Nanobody design against a Fusobacterium winged helix-turn-helix protein

An arginine on one of the target's helices sits in the middle of the site, with a glutamine and a lysine about a turn further along. The target is a winged helix-turn-helix domain-containing protein from Fusobacterium, possibly just one domain of it, and the binder is a nanobody. All structures and effects on binding described here come from computational prediction, with nothing measured.

Target sequence: MTLKEKMFEYLRENPKASYKELEENAGIPYDVAKTYMCRAKQKGEIKELEDGGYEVIKEPPVEKSSYKKEVITEMIDIYMEDFRAVSPSERVDIGKRITMLLEKL

Starting nanobody: EVQLLESGGGLVQPGGSLRLSCAASGRIFFIDEMAWFRQAPGKERELVSEINIFGIIWYADSVKGRFTISRDNSKNTLYLQMNSLKPEDTAVYYCNAIIEGRYSAYDYWGQGTLVTVSS

Backbone model:
Amino acid sequence: MTLKEKMFEYLRENPKASYKELEENAGIPYDVAKTYMCRAKQKGEIKELEDGGYEVIKEPPVEKSSYKKEVITEMIDIYMEDFRAVSPSERVDIGKRITMLLEKL
Amino acid sequence: EVQLLESGGGLVQPGGSLRLSCAASGRIFFIDEMAWFRQAPGKERELVSEINIFGIIWYADSVKGRFTISRDNSKNTLYLQMNSLKPEDTAVYYCNAIIEGRYSAYDYWGQGTLVTVSS
């Protein structure tokens, strides 16, 4: 589940959540929550109510998990080839890139 | 640290065209979402268009058919082709990039490039 998906899940249960509450209780950094909410409102995915709360109108397009996994796995395979071929001192940087891709699965 | 640098703004006549670019630099590995926002004087910042790493695109109704967003993942560069420009397109255009990890996310903004469409 992505952070954006977690935001929408939290907002359904807590329609008056502030950006600070999203940060403290859903783990979404304040500036990112502000940007995601701004985008969601302008795309018509959420609607601002008169009382200052939000109503989820429609879900954002869901990336198919198998397609995302396939793309990320192919990228990891490419970097693993480089990882095996370079000197030990160069492996640290490539290893960090592989780790960041694994975090997206 | 990631930095976004917009370019391609300027003065153009109604019906003209401009192409905006946003180059992302720094320790960039993988950018999940990129977008163009714009802000006209006295108005709130509005989303113009967005594109994710998989090529899923959204456009505001006010720009559909006139604007085309694209990205070059190999260069970490975002583009906005703006055709059939109107005076109401006059604004500062901002590039926005989001990098999302499993437990964290990062939000980056450029400083903006001014587009003026004058009759």
């Amino acid at each position: 589940m992505t952070l954006k998906e977690k935001m929408f899940e939290y907002l359904r249960e807590n329609p008056k959540a502030s950006y600070k509450e999203l940060e403290e209780n859903a783990g979404i950094p304040y500036d990112v929550a502000k940007t995601y909410m701004c985008r969601a409102k302008q795309k018509g995915e959420i609607k601002e109510l008169e009382d200052g709360g939000y109503e989820v109108i429609k879900e954002p397009p869901v990336e198919k998990s198998s397609y995302k996994k396939e793309v990320i796995t192919e990228m990891i395979d490419i970097y693993m080839e480089d990882f095996r071929a370079v000197s030990p001192s160069e492996r640290v940087d490539i290893g960090k890139r592989i780790t960041m891709l694994l975090e997206k699965l | 640290e990631v930095q976004l640098l917009e370019s391609g703004g300027g003065l153009v006549q109604p019906g003209g065209s401009l192409r905006l670019s946003c180059a992302a630099s720094g320790r960039i590995f993988f950018i999940d979402e990129m977008a163009w926002f714009r802000q006209a004087p006295g108005k709130e910042r509005e989303l113009v268009s967005e594109i994710n790493i998989f090529g899923i695109i959204w456009y505001a109704d006010s720009v559909k058919g006139r604007f085309t967003i694209s990205r070059d993942n190999s260069k970490n560069t975002l583009y906005l082709q703006m055709n059939s420009l109107k005076p109401e397109d006059t604004a500062v255009y901002y590039c926005n990039a989001i990098i999302e990890g499993r437990y964290s996310a990062y939000d980056y903004w450029g400083q903006g490039t001014l587009v003026t469409v004058s009759s």

Numbering runs sequentially along each chain, without an antibody scheme. In the starting model the arginine, target R39, forms salt bridges with nanobody E33 and E50 and a hydrogen bond with N96. Nanobody F37, L47 and W58 lie against the same helix. CDR3 reaches target L3, K4 and the stretch from V32 to Y36, while phenylalanines in CDR1 and CDR2 meet the target's C-terminal portion. Each round makes changes to the current lead, the best design so far, and is compared with it.

Round 1. G101S+Y103F leaves predicted affinity about the same. Both positions are on the fringe of CDR3. The glycine only grazes target E103, and the serine grazes E103 and L3. The tyrosine has no consistent partner, and phenylalanine just brushes target L3 and G27. Such light contacts probably offer little to gain or lose. The starting design remains the current lead.

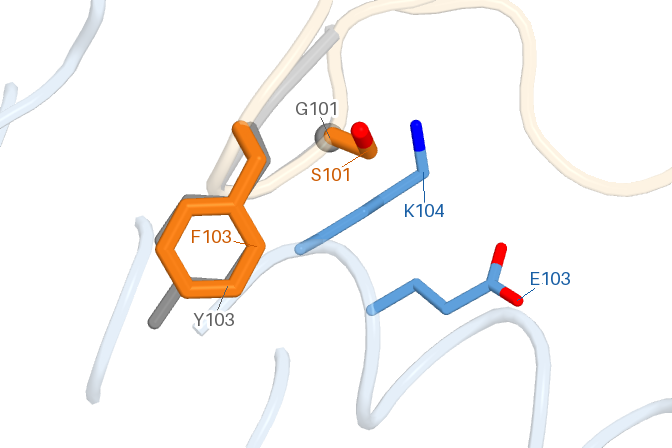
G101S+Y103F near target E103 and K104, with old side chains in gray, new ones in orange and target residues in blue. Throughout, dashed lines are the polar contacts of just the one model drawn; the discussion ignores those that don't recur across predictions.

Round 2. With E33K, predicted affinity decreases sharply. The CDR1 glutamate forms salt bridges with target K4 and R39, whereas the lysine variant cannot be placed reliably on the target. Putting a positive charge between two positive side chains probably turns attraction into repulsion. E33 stays.

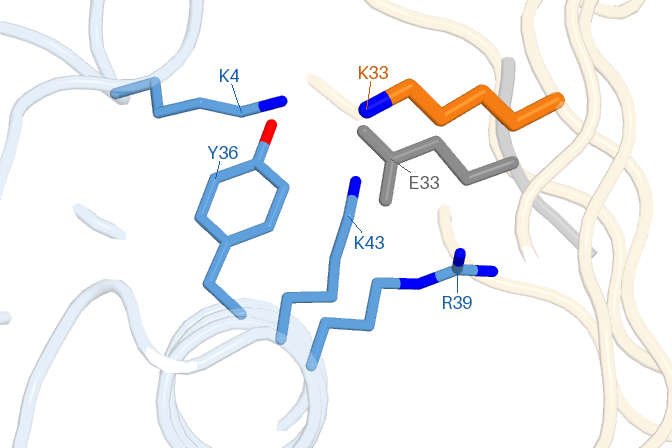
E33K with target K4, Y36, R39 and K43.

Round 3. N96R is expected to hurt badly. The asparagine, at the base of CDR3, hydrogen-bonds to target R39. With arginine there, the model finds no dependable binding arrangement. The new side chain is much longer and shares the charge of R39, so crowding and repulsion are both plausible. The change is dropped.

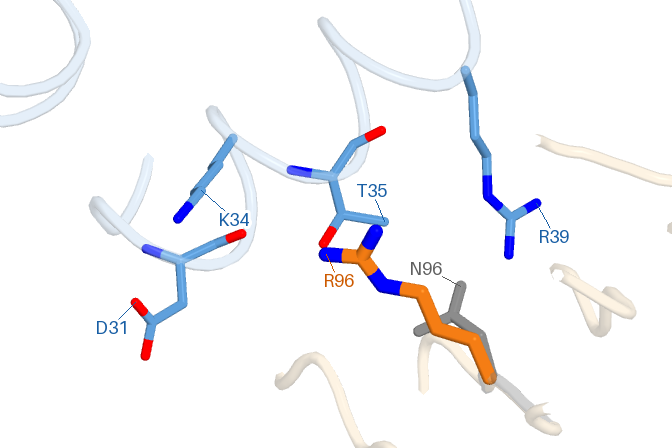
N96R laid onto the earlier design's pose, with target D31, K34, T35 and R39.

Round 4. F30M+G101A makes no real difference to predicted affinity. In CDR1, F30 rests against target M75, L101 and K104, and methionine keeps only K104. Alanine at 101 stays peripheral, like the glycine. Elsewhere, nanobody D32 gains a salt bridge to target K68 and R102 a backbone hydrogen bond to target E103, while E100 loses its hold on target L3 and K4. Gains and losses may cancel, and neither change is kept.

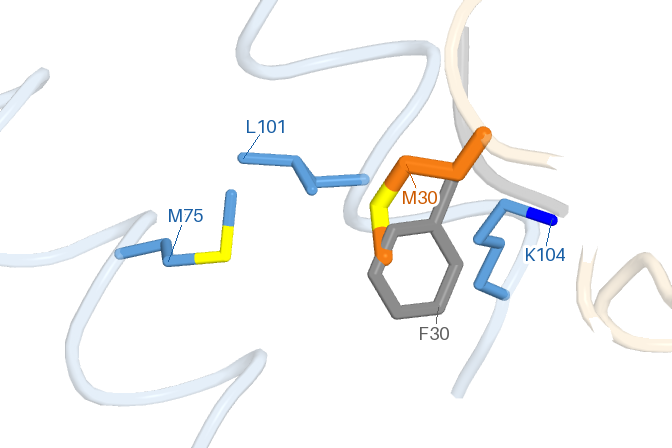
F30M with target M75, L101 and K104.

Round 5. I98R+D107S brings a large decrease in predicted affinity. In the current lead's CDR3, I98 lies against target Y36, and D107 touches target V32 and hydrogen-bonds to T35. The variant has no trustworthy docked structure. Arginine may fit poorly on a ring so near target R39, and serine may be too short to reach T35, but the effects cannot be separated. Both are discarded.

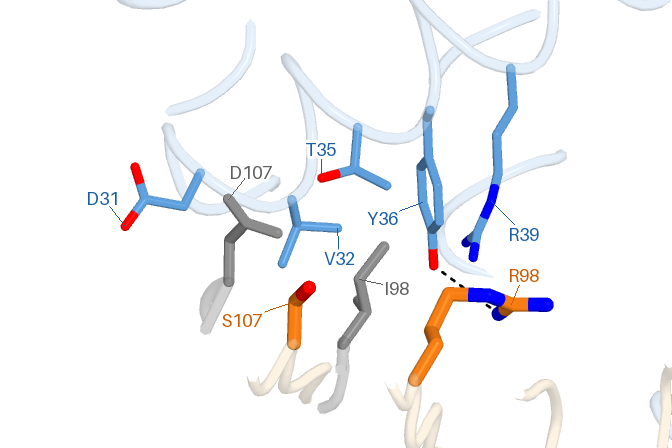
I98R+D107S with target D31, V32, T35, Y36 and R39.

Round 6. Predicted affinity increases with F54D. The CDR2 phenylalanine lies against target E63, Y67, K68 and V71. Aspartate instead sits by target E63 and S65, hydrogen-bonding to the backbone of K64 and S65 and to the S65 side chain. A short carboxylate suits a loop running into a helix, where backbone NH groups are often free, and this likely explains the gain. The nanobody also shifts: F29 and F30 lose their hydrophobic partners, and D32 comes near the like charge of target E63. The F54D design becomes the current lead.

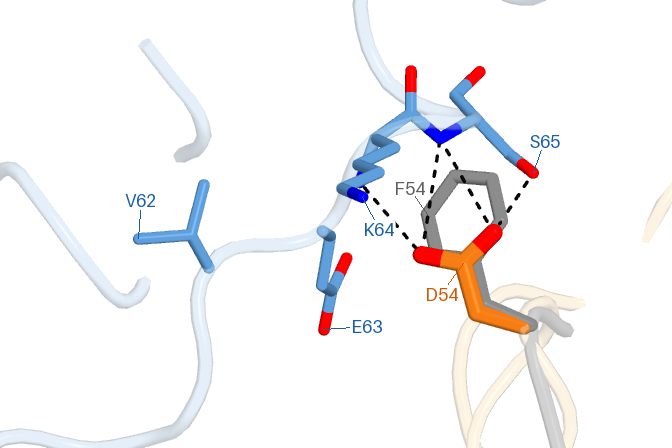
F54D with target V62, E63, K64 and S65, the old binder laid onto the new pose.

Round 7. I98S+A105F is expected to hurt severely. I98 now covers target V32, T35 and Y36, and A105, also in CDR3, lightly touches target L3, P29 and V32. No convincing complex emerges for the variant. Serine would give up hydrophobic cover, and phenylalanine may be too large for the alanine's space. Either could be responsible, and neither is carried forward.

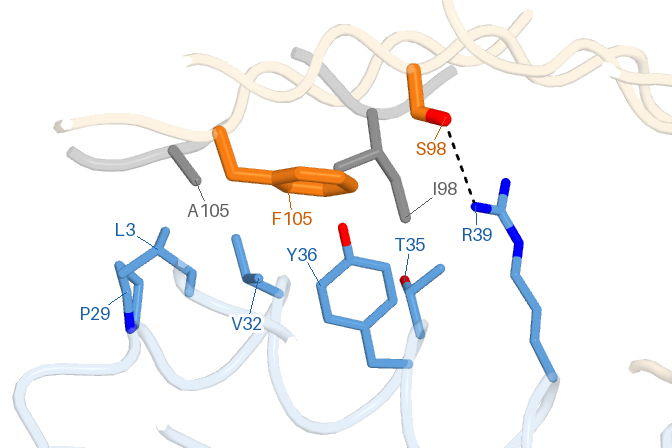
I98S+A105F with target L3, P29, V32, T35, Y36 and R39.

Round 8. Predicted affinity holds steady with Y106F. Either ring at this CDR3 position only skims target V32, which suggests that the hydroxyl does little for the interface. Nanobody W58 picks up contact with target Q42, to no evident benefit. The current lead keeps Y106.

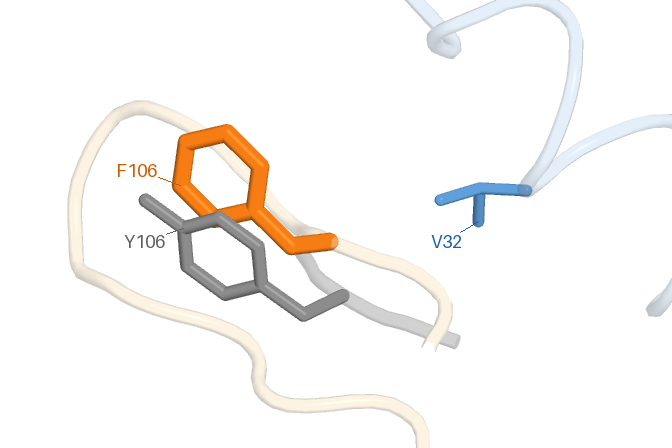
Y106F beside target V32.

Round 9. For E50V+N96M, predicted affinity decreases steeply. E50 in CDR2 forms salt bridges with target R39 and K43, and N96 hydrogen-bonds to R39. The variant's position on the target is left unresolved. Both replacements are nonpolar, so the likely cost is leaving these charged side chains short of polar partners, though each change's share is unknown. The pair is set aside.

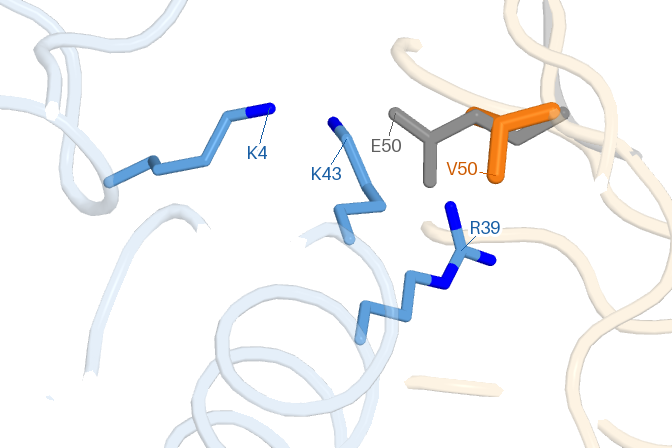
E50V laid onto the earlier design's pose, with target K4, R39 and K43.

Round 10. E50Y on its own is expected to hurt greatly. It removes the same salt bridges to target R39 and K43, and again no reliable complex is found. Tyrosine can hydrogen-bond, but its ring may be too bulky for the space beside K43. The current lead is unchanged.

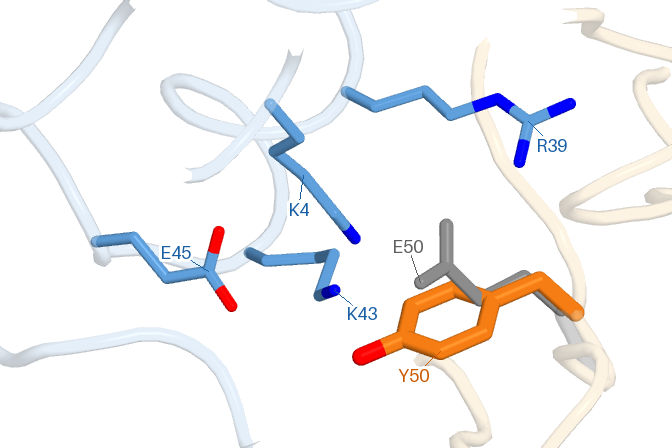
E50Y laid onto the earlier design's pose, with target K4, R39, K43 and E45.

Round 11. Predicted affinity decreases with F29T+E33I. Neither phenylalanine nor threonine at 29 has a lasting target contact here. E33 bridges to target K4 and R39, at the price of lying near target E63, while isoleucine merely grazes them. The nanobody shifts, losing the backbone hydrogen bond from its R45 to target Q42 and some contact between D54 and target S65. The missing salt bridges are the likelier cause, in line with round 2, although E33I is not tested alone. Both changes are dropped.

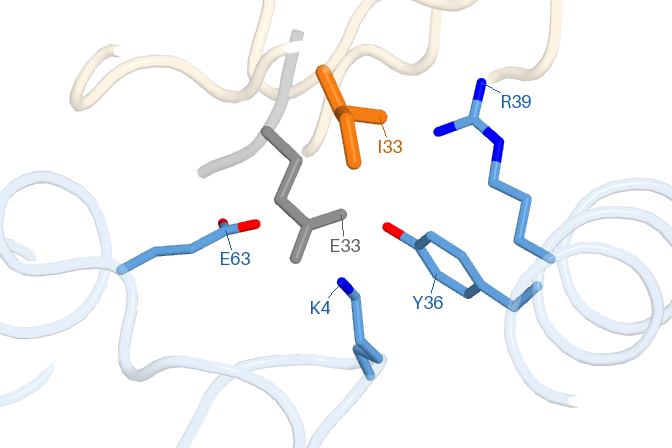
E33I with target K4, Y36, R39 and E63.

Round 12. F30I+E50T is expected to help. F30 has had no stable partner since the shift in round 6, and isoleucine settles against hydrophobic target V71 and I72. Threonine at 50 gives up the salt bridges to target R39 and K43 but still touches K43 and hydrogen-bonds to it. Nanobody E33 adds a salt bridge to K43, perhaps compensating. Taken with rounds 9 and 10, this suggests that position 50 can do without a charge if it stays polar and compact. The credit cannot be divided, and both changes enter the current lead.

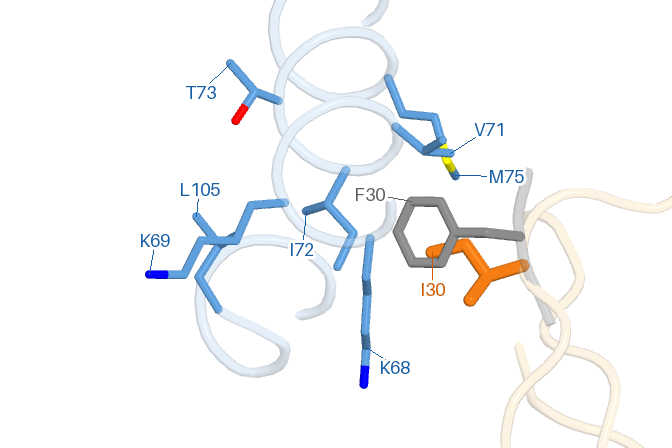
F30I with target K68, K69, V71, I72, T73, M75 and L105.

Round 13. N96L causes a large decrease in predicted affinity. Leucine is close to asparagine in size but cannot make its hydrogen bond to target R39, and the variant has no well-defined binding mode. Arginine, methionine and leucine all lack a side-chain oxygen to accept that bond, which may be the common problem. N96 is retained.

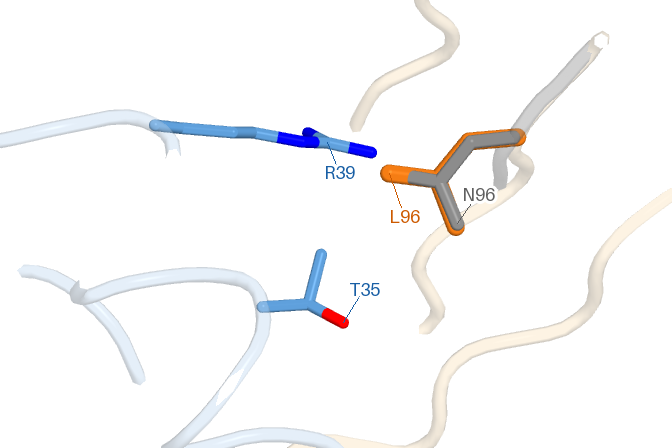
N96L laid onto the earlier design's pose, with target T35 and R39.

Round 14. W58A is expected to hurt considerably. The CDR2 tryptophan lies over target Q42 and K43, and without it the model cannot settle on a placement. Its broad ring probably shields the nonpolar stems of these long side chains, which alanine cannot do. The tryptophan stays.

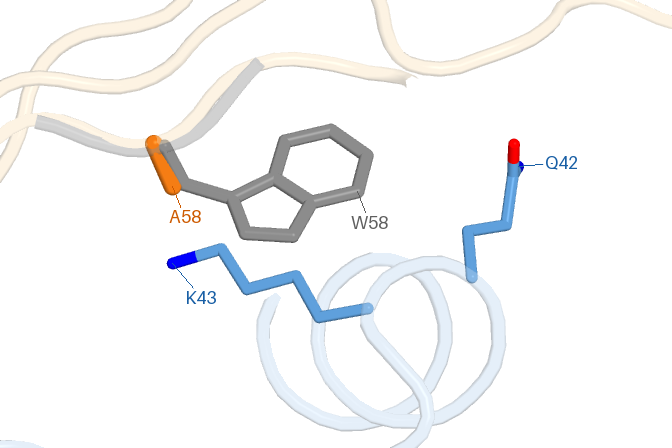
W58A laid onto the earlier design's pose, with target Q42 and K43.

Round 15. Under I30L+W58Y, predicted affinity decreases markedly. I30 contacts target V71 and I72, and W58 covers target Q42 and K43. Although both changes are conservative, the variant yields no credible complex. Tyrosine's smaller ring may cover too little, consistent with round 14, but leucine's different branching could also matter. Neither is adopted.

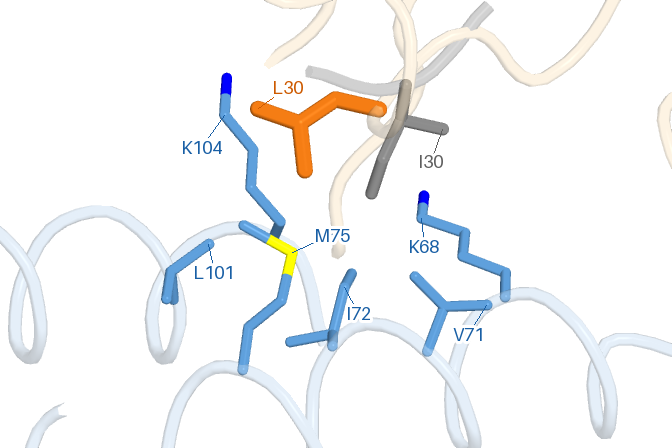
I30L with target K68, V71, I72, M75, L101 and K104.

Round 16. I53L+G101R increases predicted affinity. In CDR2, isoleucine touches target S65, Y67 and K68, while leucine touches S65 and K69. G101 has no regular contact, but arginine lies along target T73 and forms a salt bridge with D77, a reach that serine and alanine lack. Nanobody I30 and D32 also gain contact with target K69, and E33 with R39, while D54 loses some contact with target S65 and I98 with V32. The new salt bridge is a plausible contributor, but neither change is tested alone. Both are kept.

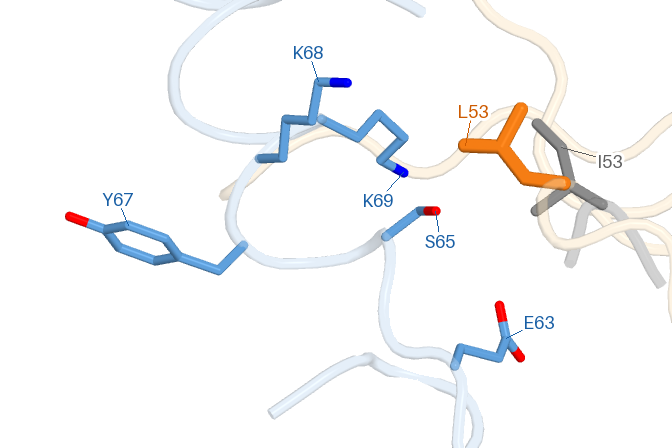
I53L with target E63, S65, Y67, K68 and K69.

The best design overall carries F30I+E50T+I53L+F54D+G101R. Its predicted affinity is far higher than that of the start, though confidence in the modelled interface is only moderate.

Final nanobody: EVQLLESGGGLVQPGGSLRLSCAASGRIFIIDEMAWFRQAPGKERELVSTINLDGIIWYADSVKGRFTISRDNSKNTLYLQMNSLKPEDTAVYYCNAIIERRYSAYDYWGQGTLVTVSS

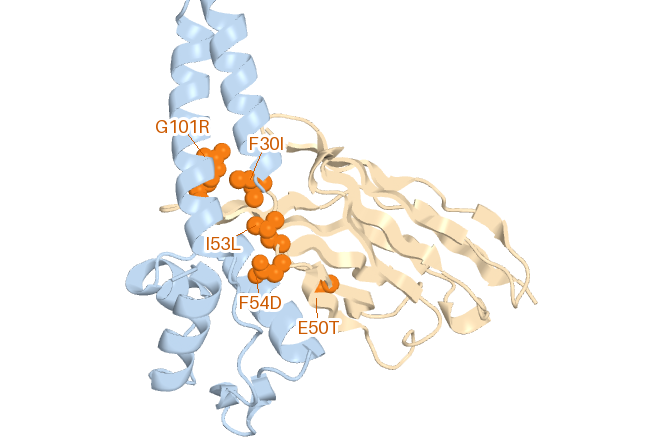
The whole final complex, with the target in pale blue, the nanobody in pale orange and side chains that differ from the start as orange spheres.

The predictions favor a binder built around the target's basic patch of K4, R39 and K43. That means an acid at nanobody position 33, asparagine at 96 to hydrogen-bond with R39, a compact polar residue such as threonine at 50, and tryptophan at 58 over target Q42 and K43. Nanobody I98 and D107, along target T35 and its neighbors, also seem worth keeping, though they are changed only in pairs.

On the other side of the site, the models favor aspartate at nanobody 54, bonding to the backbone of target K64 and S65. With less certainty about each one's share, they also favor isoleucine at 30 and leucine at 53 beside target K69, and arginine at 101 reaching target D77. Small changes at nanobody 101, 103 and 106 appear neutral. The features predicted to hurt are positive charges facing target R39, nonpolar replacements for its polar partners, a bulky ring at nanobody 50 and a smaller side chain at 58.